The binder covers a patch of a bacterial glycosyltransferase family 1 protein where strands, helical segments and loops meet. This surface mixes aromatic and aliphatic side chains with polar and charged ones, and leaves some backbone groups open to hydrogen bonding.

Target sequence: MRRRFMVCVDNRGYESSLEIRKLYEVLIDRVVEKHHQVRVIDESGEDYLYPEKFFAPVRLPHVTKEKLELMSA

The starting binder, a nanobody (VHH): QVQLVESGGGLVQPGGSLRLSCAASGFPVSKYQMIWVRQAPGKGPEWIAYITPNGYKYRDDSTKGRFTISRDNAKNTLYLQMTSLKPEDTALYYCARQLPRSSDFDYRGPGTQVTVSS

Co-folded model of the target and the binder:
Amino acid sequence: MRRRFMVCVDNRGYESSLEIRKLYEVLIDRVVEKHHQVRVIDESGEDYLYPEKFFAPVRLPHVTKEKLELMSA
Amino acid sequence: QVQLVESGGGLVQPGGSLRLSCAASGFPVSKYQMIWVRQAPGKGPEWIAYITPNGYKYRDDSTKGRFTISRDNAKNTLYLQMTSLKPEDTALYYCARQLPRSSDFDYRGPGTQVTVSS
């Protein structure tokens, strides 16, 4: 499974589940992407669907991605 | 038993407005993500707006801000306010319910036809 990270840029209505400016792991889900949603592992540790506009893409160096993936293991 | 029933569709001239309603029973609309979906002949379903349990409203950029989703939790009813209607908005419009972790909706209504023609 390819791991993707995005930064939270909006958390209106989800303040207990998402923090603005924090990185979150995003699971690839092409069905929800067609509907302008993203599948995100939020602060609960479970994956939930969020509006895609709550997140912005981020480009991470390989080393940074590896370190982030080890932290979630 | 979950039931969704749409109303408010019809024939309207270009530039006109319509307000669609979706009466829900068997569950509270406030606890689910609720979606307006449209389907034109020969096209796949388009999710044009949704409202989250916490009240966040998403509008698809393809509608260019002309369509606004809302709900009245006391009446257990979802709405779609459509303005500046164009012939390309002609479609069957239905509401649907989405579970928090499901990639698709689990229930939809039969829909209400919107036809935009001069």

Residues are numbered sequentially along each chain, not by an antibody scheme. All structures and binding effects here are computed predictions, and experiments might show something different.

## Step 1: Pro53Phe, Asn54Arg, Tyr58Glu

Three replacements fall in the binder's CDR2, where Pro53 grazes target Tyr14, Asn54 lies against target Gly13 and hydrogen-bonds to its backbone, and Tyr58 rests on target His36. The modelled interaction gets weaker, so the starting design remains the running best. The variant cannot be placed reliably on the target. Two larger side chains may crowd the target's Gly13 loop, but no single replacement can be blamed.

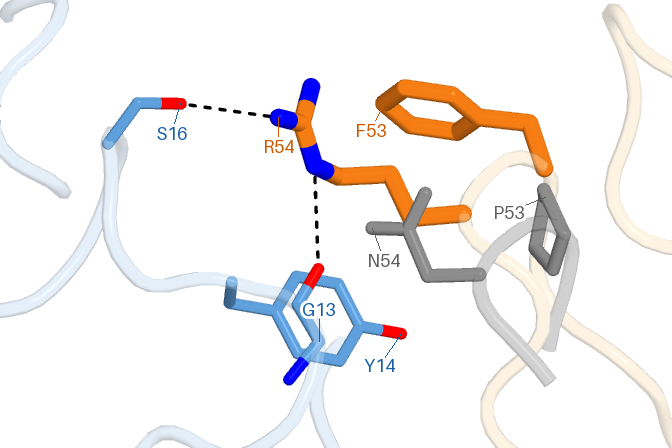
Asn54Arg and Pro53Phe, with old side chains in gray, new ones in orange, and target Gly13, Tyr14 and Ser16 in blue. Only one of the repeated predictions is pictured each time, with dashes for its possible hydrogen bonds; the text goes by what most predictions agree on, which may be fewer bonds.

## Step 2: Lys57Thr

Binder Lys57, in CDR2, has no lasting contact with the target. Threonine leaves the modelled interaction about the same and is not kept. It finds no partner either, which probably explains the indifference.

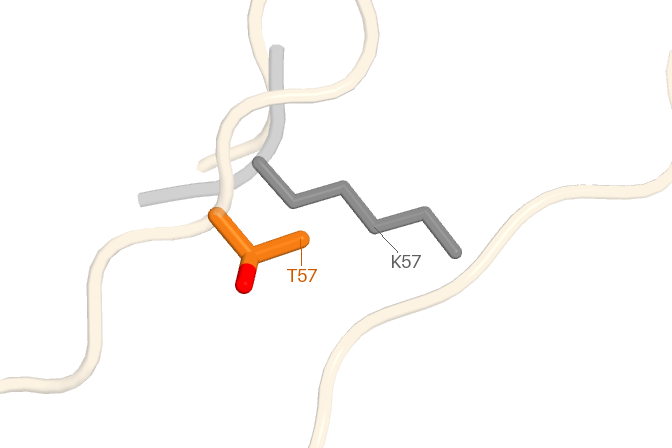
Lys57Thr, with no target residue near enough to draw.

## Step 3: Asn54Gly, Tyr58Glu, Ser103Leu

Binder Asn54 and Tyr58 meet target Gly13 and His36 respectively, while Ser103 in CDR3 touches target Val31. The modelled interaction gets much stronger, and all three replacements enter the running best.

The backbone of Gly54 hydrogen-bonds to target Arg12, Glu58 still lies against His36, and Leu103 spreads over Val31, Val32 and His35 on a target helix. Leucine plausibly buries more nonpolar surface, and glycine may let CDR2 turn more easily, but their contributions cannot be separated.

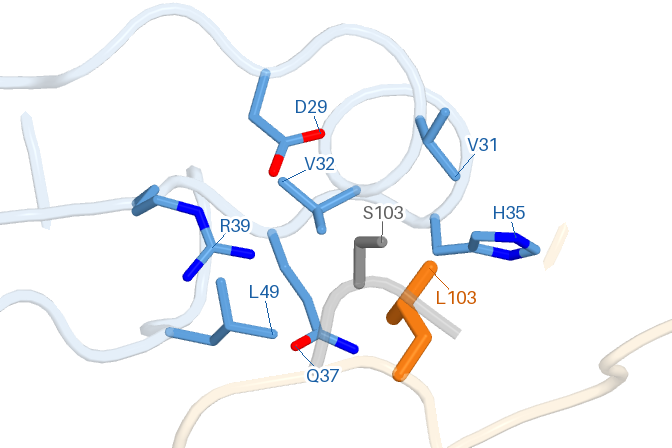
Ser103Leu among target residues including Val31, Val32 and His35.

## Step 4: Arg101Tyr, Ser102Tyr, Leu103Pro

In CDR3, Arg101 forms salt bridges with target Glu46 and Asp47, hydrogen-bonds to the Asp47 backbone, rests on Tyr48 and bonds through its own backbone to Arg39. Binder Ser102 brushes target Leu49, and Leu103 covers the helix. The modelled interaction hardly changes, and the running best stands.

Tyr101 retains only the Arg39 and Tyr48 contacts, Tyr102 still brushes Leu49, and Pro103 reaches only Val31. Binder Asp60 gains a hydrogen bond to target His36, while Thr52 and Tyr56 lose contact with target Tyr14 and Lys53. The lost contacts may be worth little, or gains may offset them.

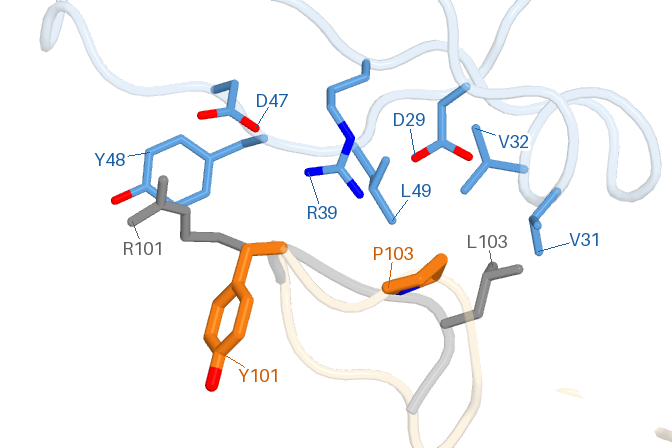
Arg101Tyr and Leu103Pro near target Val31, Arg39, Asp47 and Tyr48.

## Step 5: Pro28Thr

Pro28, in the binder's CDR1, makes no consistent target contact. The modelled interaction is essentially unchanged, and proline stays. Threonine also fails to engage, suggesting that this position lies outside the interface.

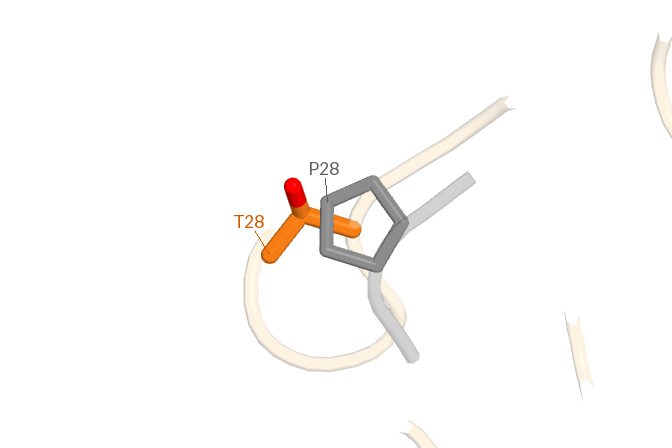
Pro28Thr, with no target residue close enough to show.

## Step 6: Tyr50Phe, Gly55Val, Leu103Glu

In CDR2, Tyr50 hydrogen-bonds to the backbone of target His36 and leans on Gln37, while Gly55 has no steady partner. Binder Leu103 sits on the target helix. Together the replacements weaken the modelled interaction and are dropped.

Phe50 touches target Gln37 and Pro51 but lacks the hydroxyl for the hydrogen bond. Val55 stays unengaged, Glu103 touches only target Val31, and framework Trp47 gains contact with Gln37. Either the missing bond or a charge against nonpolar surface could explain the loss, as could valine restricting the loop.

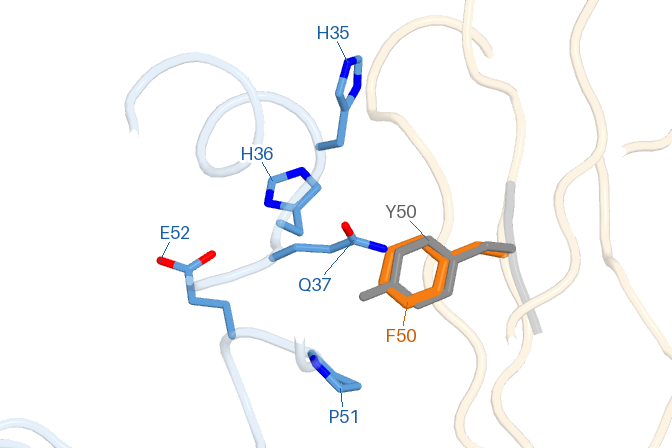
Tyr50Phe beside target His36, Gln37 and Pro51.

## Step 7: Thr52Ala

In the running best, CDR2 residue Thr52 sits against target Tyr14 and Pro51. With alanine the modelled interaction gets stronger, and the replacement is carried forward. Ala52 only skims those residues, but neighbouring binder Pro53 now settles on target Gly13. Removing a branched, polar side chain probably lets the loop fit more closely.

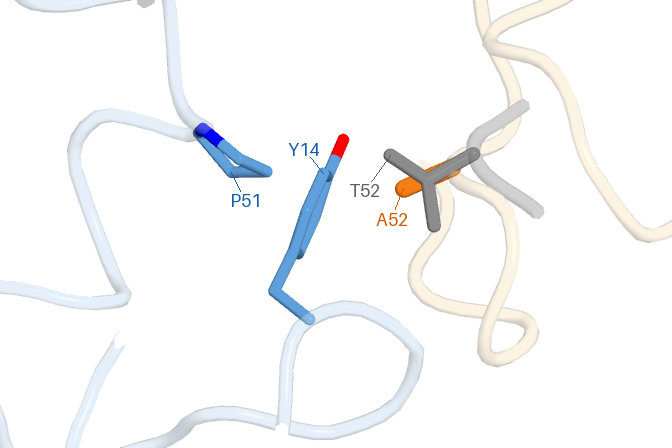
Thr52Ala with target Tyr14 and Pro51.

## Step 8: Gln33Leu

Gln33, in CDR1, hydrogen-bonds to target Tyr14 and Gln37. Leucine strengthens the modelled interaction and joins the running best.

Leu33 touches both only lightly, and the gains appear elsewhere: binder Trp47 meets target His36, Glu58 hydrogen-bonds to that histidine, and Leu103 reaches target Leu49. Glutamine's bonds may not have repaid the cost of taking its amide out of water, and leucine may let the surrounding interface settle better.

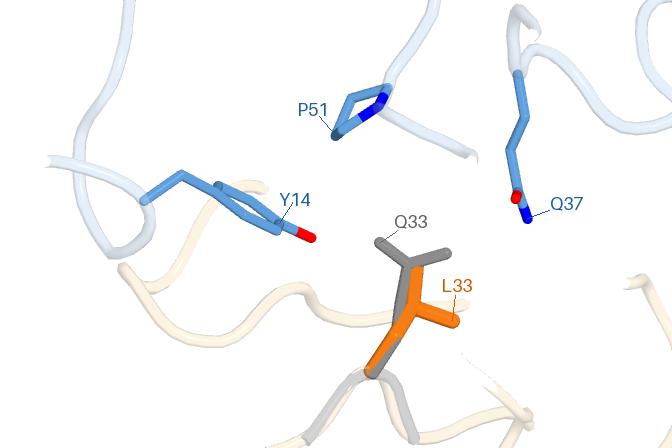
Gln33Leu with target Tyr14, Gln37 and Pro51.

## Step 9: Glu58Arg

Binder Glu58 both lies against target His36 and hydrogen-bonds to it. The modelled interaction becomes much weaker with arginine, so glutamate stays. Arg58 keeps both contacts, although binder Trp47 slips off His36 and Ala52 off target Tyr14. These small shifts hardly explain so large a loss. A long, positive side chain near target Lys53 may be the problem.

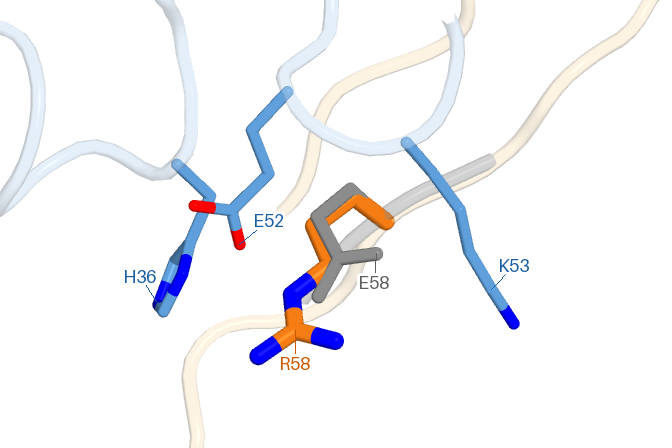
Glu58Arg near target His36, Glu52 and Lys53.

## Step 10: Tyr50Leu, Glu58Ala, Arg59Pro

All three CDR2 residues meet target His36: Tyr50 bonds to its backbone while touching target Gln37 and Pro51, Glu58 bonds to it and rests on it, and Arg59 grazes it. The result is a weaker modelled interaction, and nothing is kept.

Leu50 just reaches target His35 and Gln37, while Ala58 and Pro59 hold no contact. Binder Trp47 and Ala52 again lose target His36 and Tyr14. Dismantling the contacts around His36 is the likely cause, though each replacement's share is unknown.

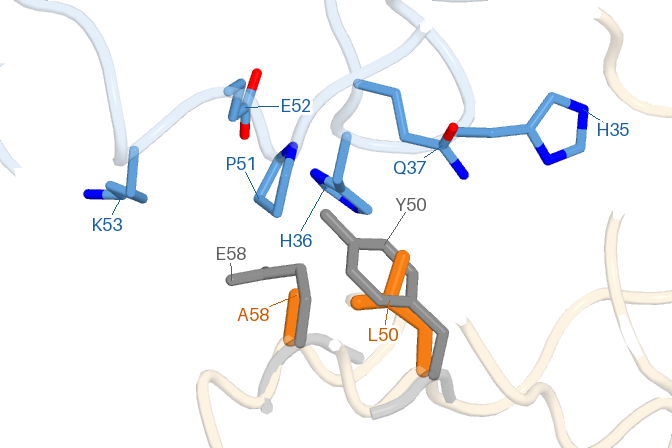
Tyr50Leu and Glu58Ala around target His35, His36, Gln37 and Pro51.

## Step 11: Arg101His

Binder Arg101 pairs with target Glu46 and Asp47 and also contacts Arg39 and Tyr48. With histidine, the modelled interaction holds about level, and the running best is unchanged. His101 loses the acidic partners but keeps the backbone bond to Arg39 and the contact with Tyr48. The salt bridges seem to add little, perhaps because water competes for those charges.

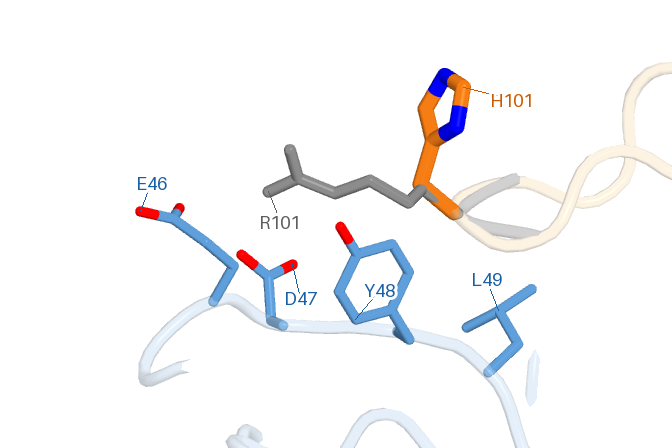
Arg101His beside target Glu46, Asp47, Tyr48 and Leu49.

## Step 12: Arg101Asn

The same salt-bridging binder arginine now gives way to a short, neutral amide. There is no appreciable change in the modelled interaction, and arginine stays. Asn101 also preserves the contacts with target Arg39 and Tyr48, suggesting that backbone placement matters more here than charge.

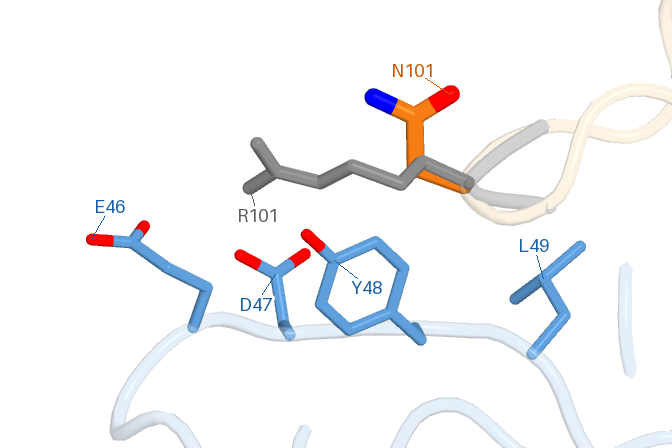
Arg101Asn beside target Glu46, Asp47, Tyr48 and Leu49.

## Step 13: Glu58Gln

Binder Glu58, hydrogen-bonded to target His36, is exchanged for its neutral counterpart. The modelled interaction stays much as it was, and glutamine is not adopted. Gln58 rests on His36 without the bond, and the Trp47 and Ala52 contacts lost in step 9 disappear again. Those contacts and the negative charge therefore look dispensable, which points to arginine's own charge or size as the earlier liability.

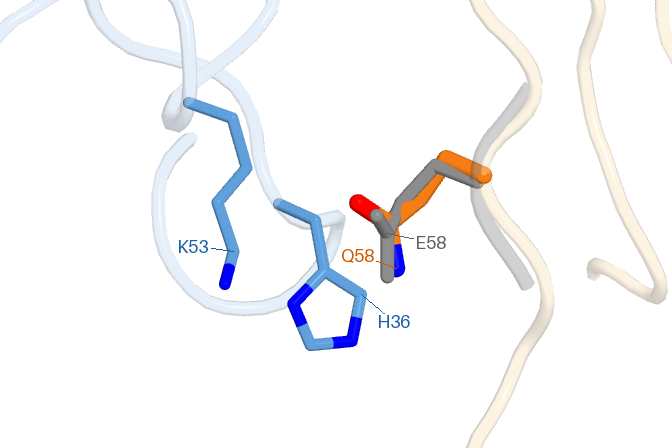
Glu58Gln with target His36 and Lys53.

## Step 14: Val29Ile, Tyr56Val, Phe105Leu

Tyr56 in CDR2 lies across target Pro51, Lys53 and Phe54, whereas Val29 in CDR1 and Phe105 in CDR3 have no stable target contact. The modelled interaction is neither clearly stronger nor weaker, so the running best stands.

Ile29 and Leu105 remain unengaged, and Val56 keeps Pro51 and Phe54. Binder Tyr50 gains contact with target His36, and the Lys57 backbone bonds to target Lys53. However, binder Glu58 approaches the like-charged target Glu52, and Ala52 leaves target Tyr14. These shifts may cancel.

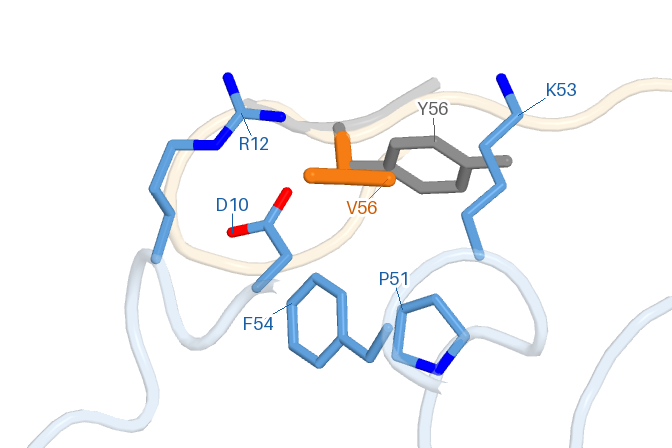
Tyr56Val near target Pro51, Lys53 and Phe54.

## Step 15: Gln98Tyr

Gln98, in CDR3, hydrogen-bonds to target Gln37. Tyrosine makes the modelled interaction much weaker and is discarded. No reliable arrangement of the complex emerges, so its contacts are unknown. The ring probably both removes the amide pairing and overfills a tight space.

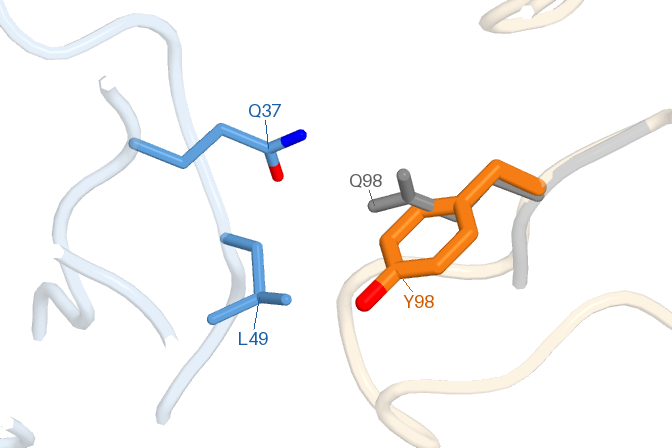
Gln98Tyr laid onto the earlier design's pose, with target Gln37 and Leu49.

## Step 16: Tyr56Val

Binder Tyr56, which covers target Pro51, Lys53 and Phe54, is now replaced alone. The modelled interaction remains comparable, and tyrosine is retained. Val56 touches all three. The Tyr50, Lys57 and Ala52 shifts of step 14 recur, and binder Glu58 meets target Lys53. A smaller nonpolar group apparently suffices on this patch.

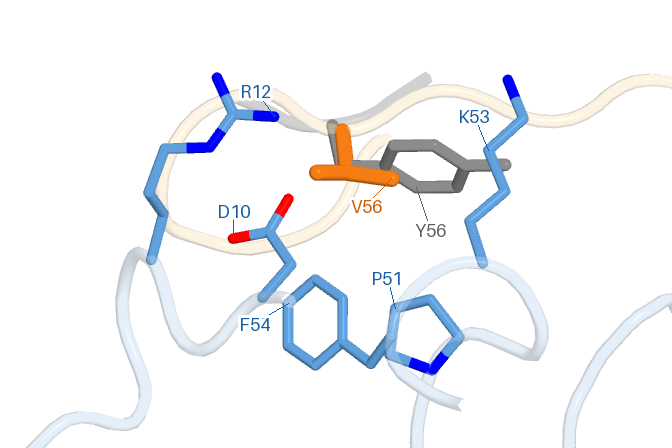
Tyr56Val with target Asp10, Arg12, Pro51, Lys53 and Phe54.

## Step 17: Tyr56Trp

A larger ring replaces binder Tyr56 over target Pro51, Lys53 and Phe54. This makes little difference to the modelled interaction and is not carried forward. Trp56 keeps the same partners, and binder Tyr50 gains contact with target His36. The site seems open enough to accept extra bulk without rewarding it.

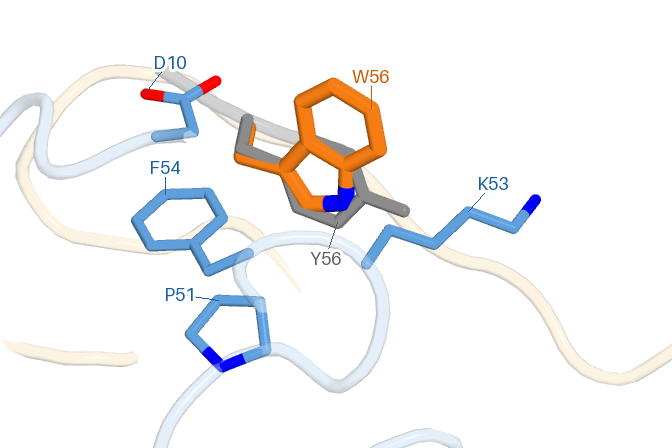
Tyr56Trp with target Asp10, Pro51, Lys53 and Phe54.

## The final design and what the predictions favor

The overall best design comes from step 8 and carries Gln33Leu, Thr52Ala, Asn54Gly, Tyr58Glu and Ser103Leu. Its modelled interaction is much stronger than that of the starting design, and its interface is predicted with confidence.

Final sequence: QVQLVESGGGLVQPGGSLRLSCAASGFPVSKYLMIWVRQAPGKGPEWIAYIAPGGYKERDDSTKGRFTISRDNAKNTLYLQMTSLKPEDTALYYCARQLPRSLDFDYRGPGTQVTVSS

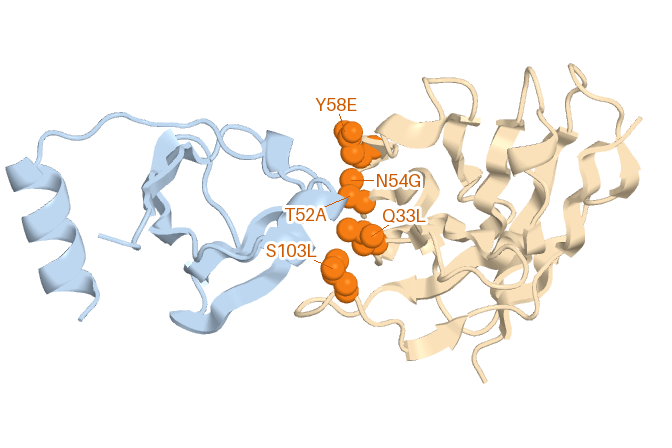
The final complex, with the target in pale blue, the binder in pale orange and side chains that differ from the start as orange spheres.

The predictions favor a binder that surrounds target His35, His36 and Gln37, using Trp47, a hydrogen-bonding tyrosine at 50 and glutamine at 98. Glutamate or glutamine suits binder position 58. Facing target Gly13 and Tyr14, they favor alanine at 52 and leucine at 33, each an improvement alone. Glycine at 54 and a nonpolar leucine at 103, against the target helix, are supported only as part of a combined change.

CDR3 holds the target strands through backbone hydrogen bonds, from binder Pro100 to target Leu49 and from position 101 to target Arg39. The side chain at 101 can vary, and 56 accepts nonpolar or aromatic groups of different sizes.

The clearest things to avoid for predicted binding are arginine at 58 and tyrosine at 98. Combined replacements also caution against bulk at 53 and 54, losing the hydroxyl at 50, and a negative charge at 103.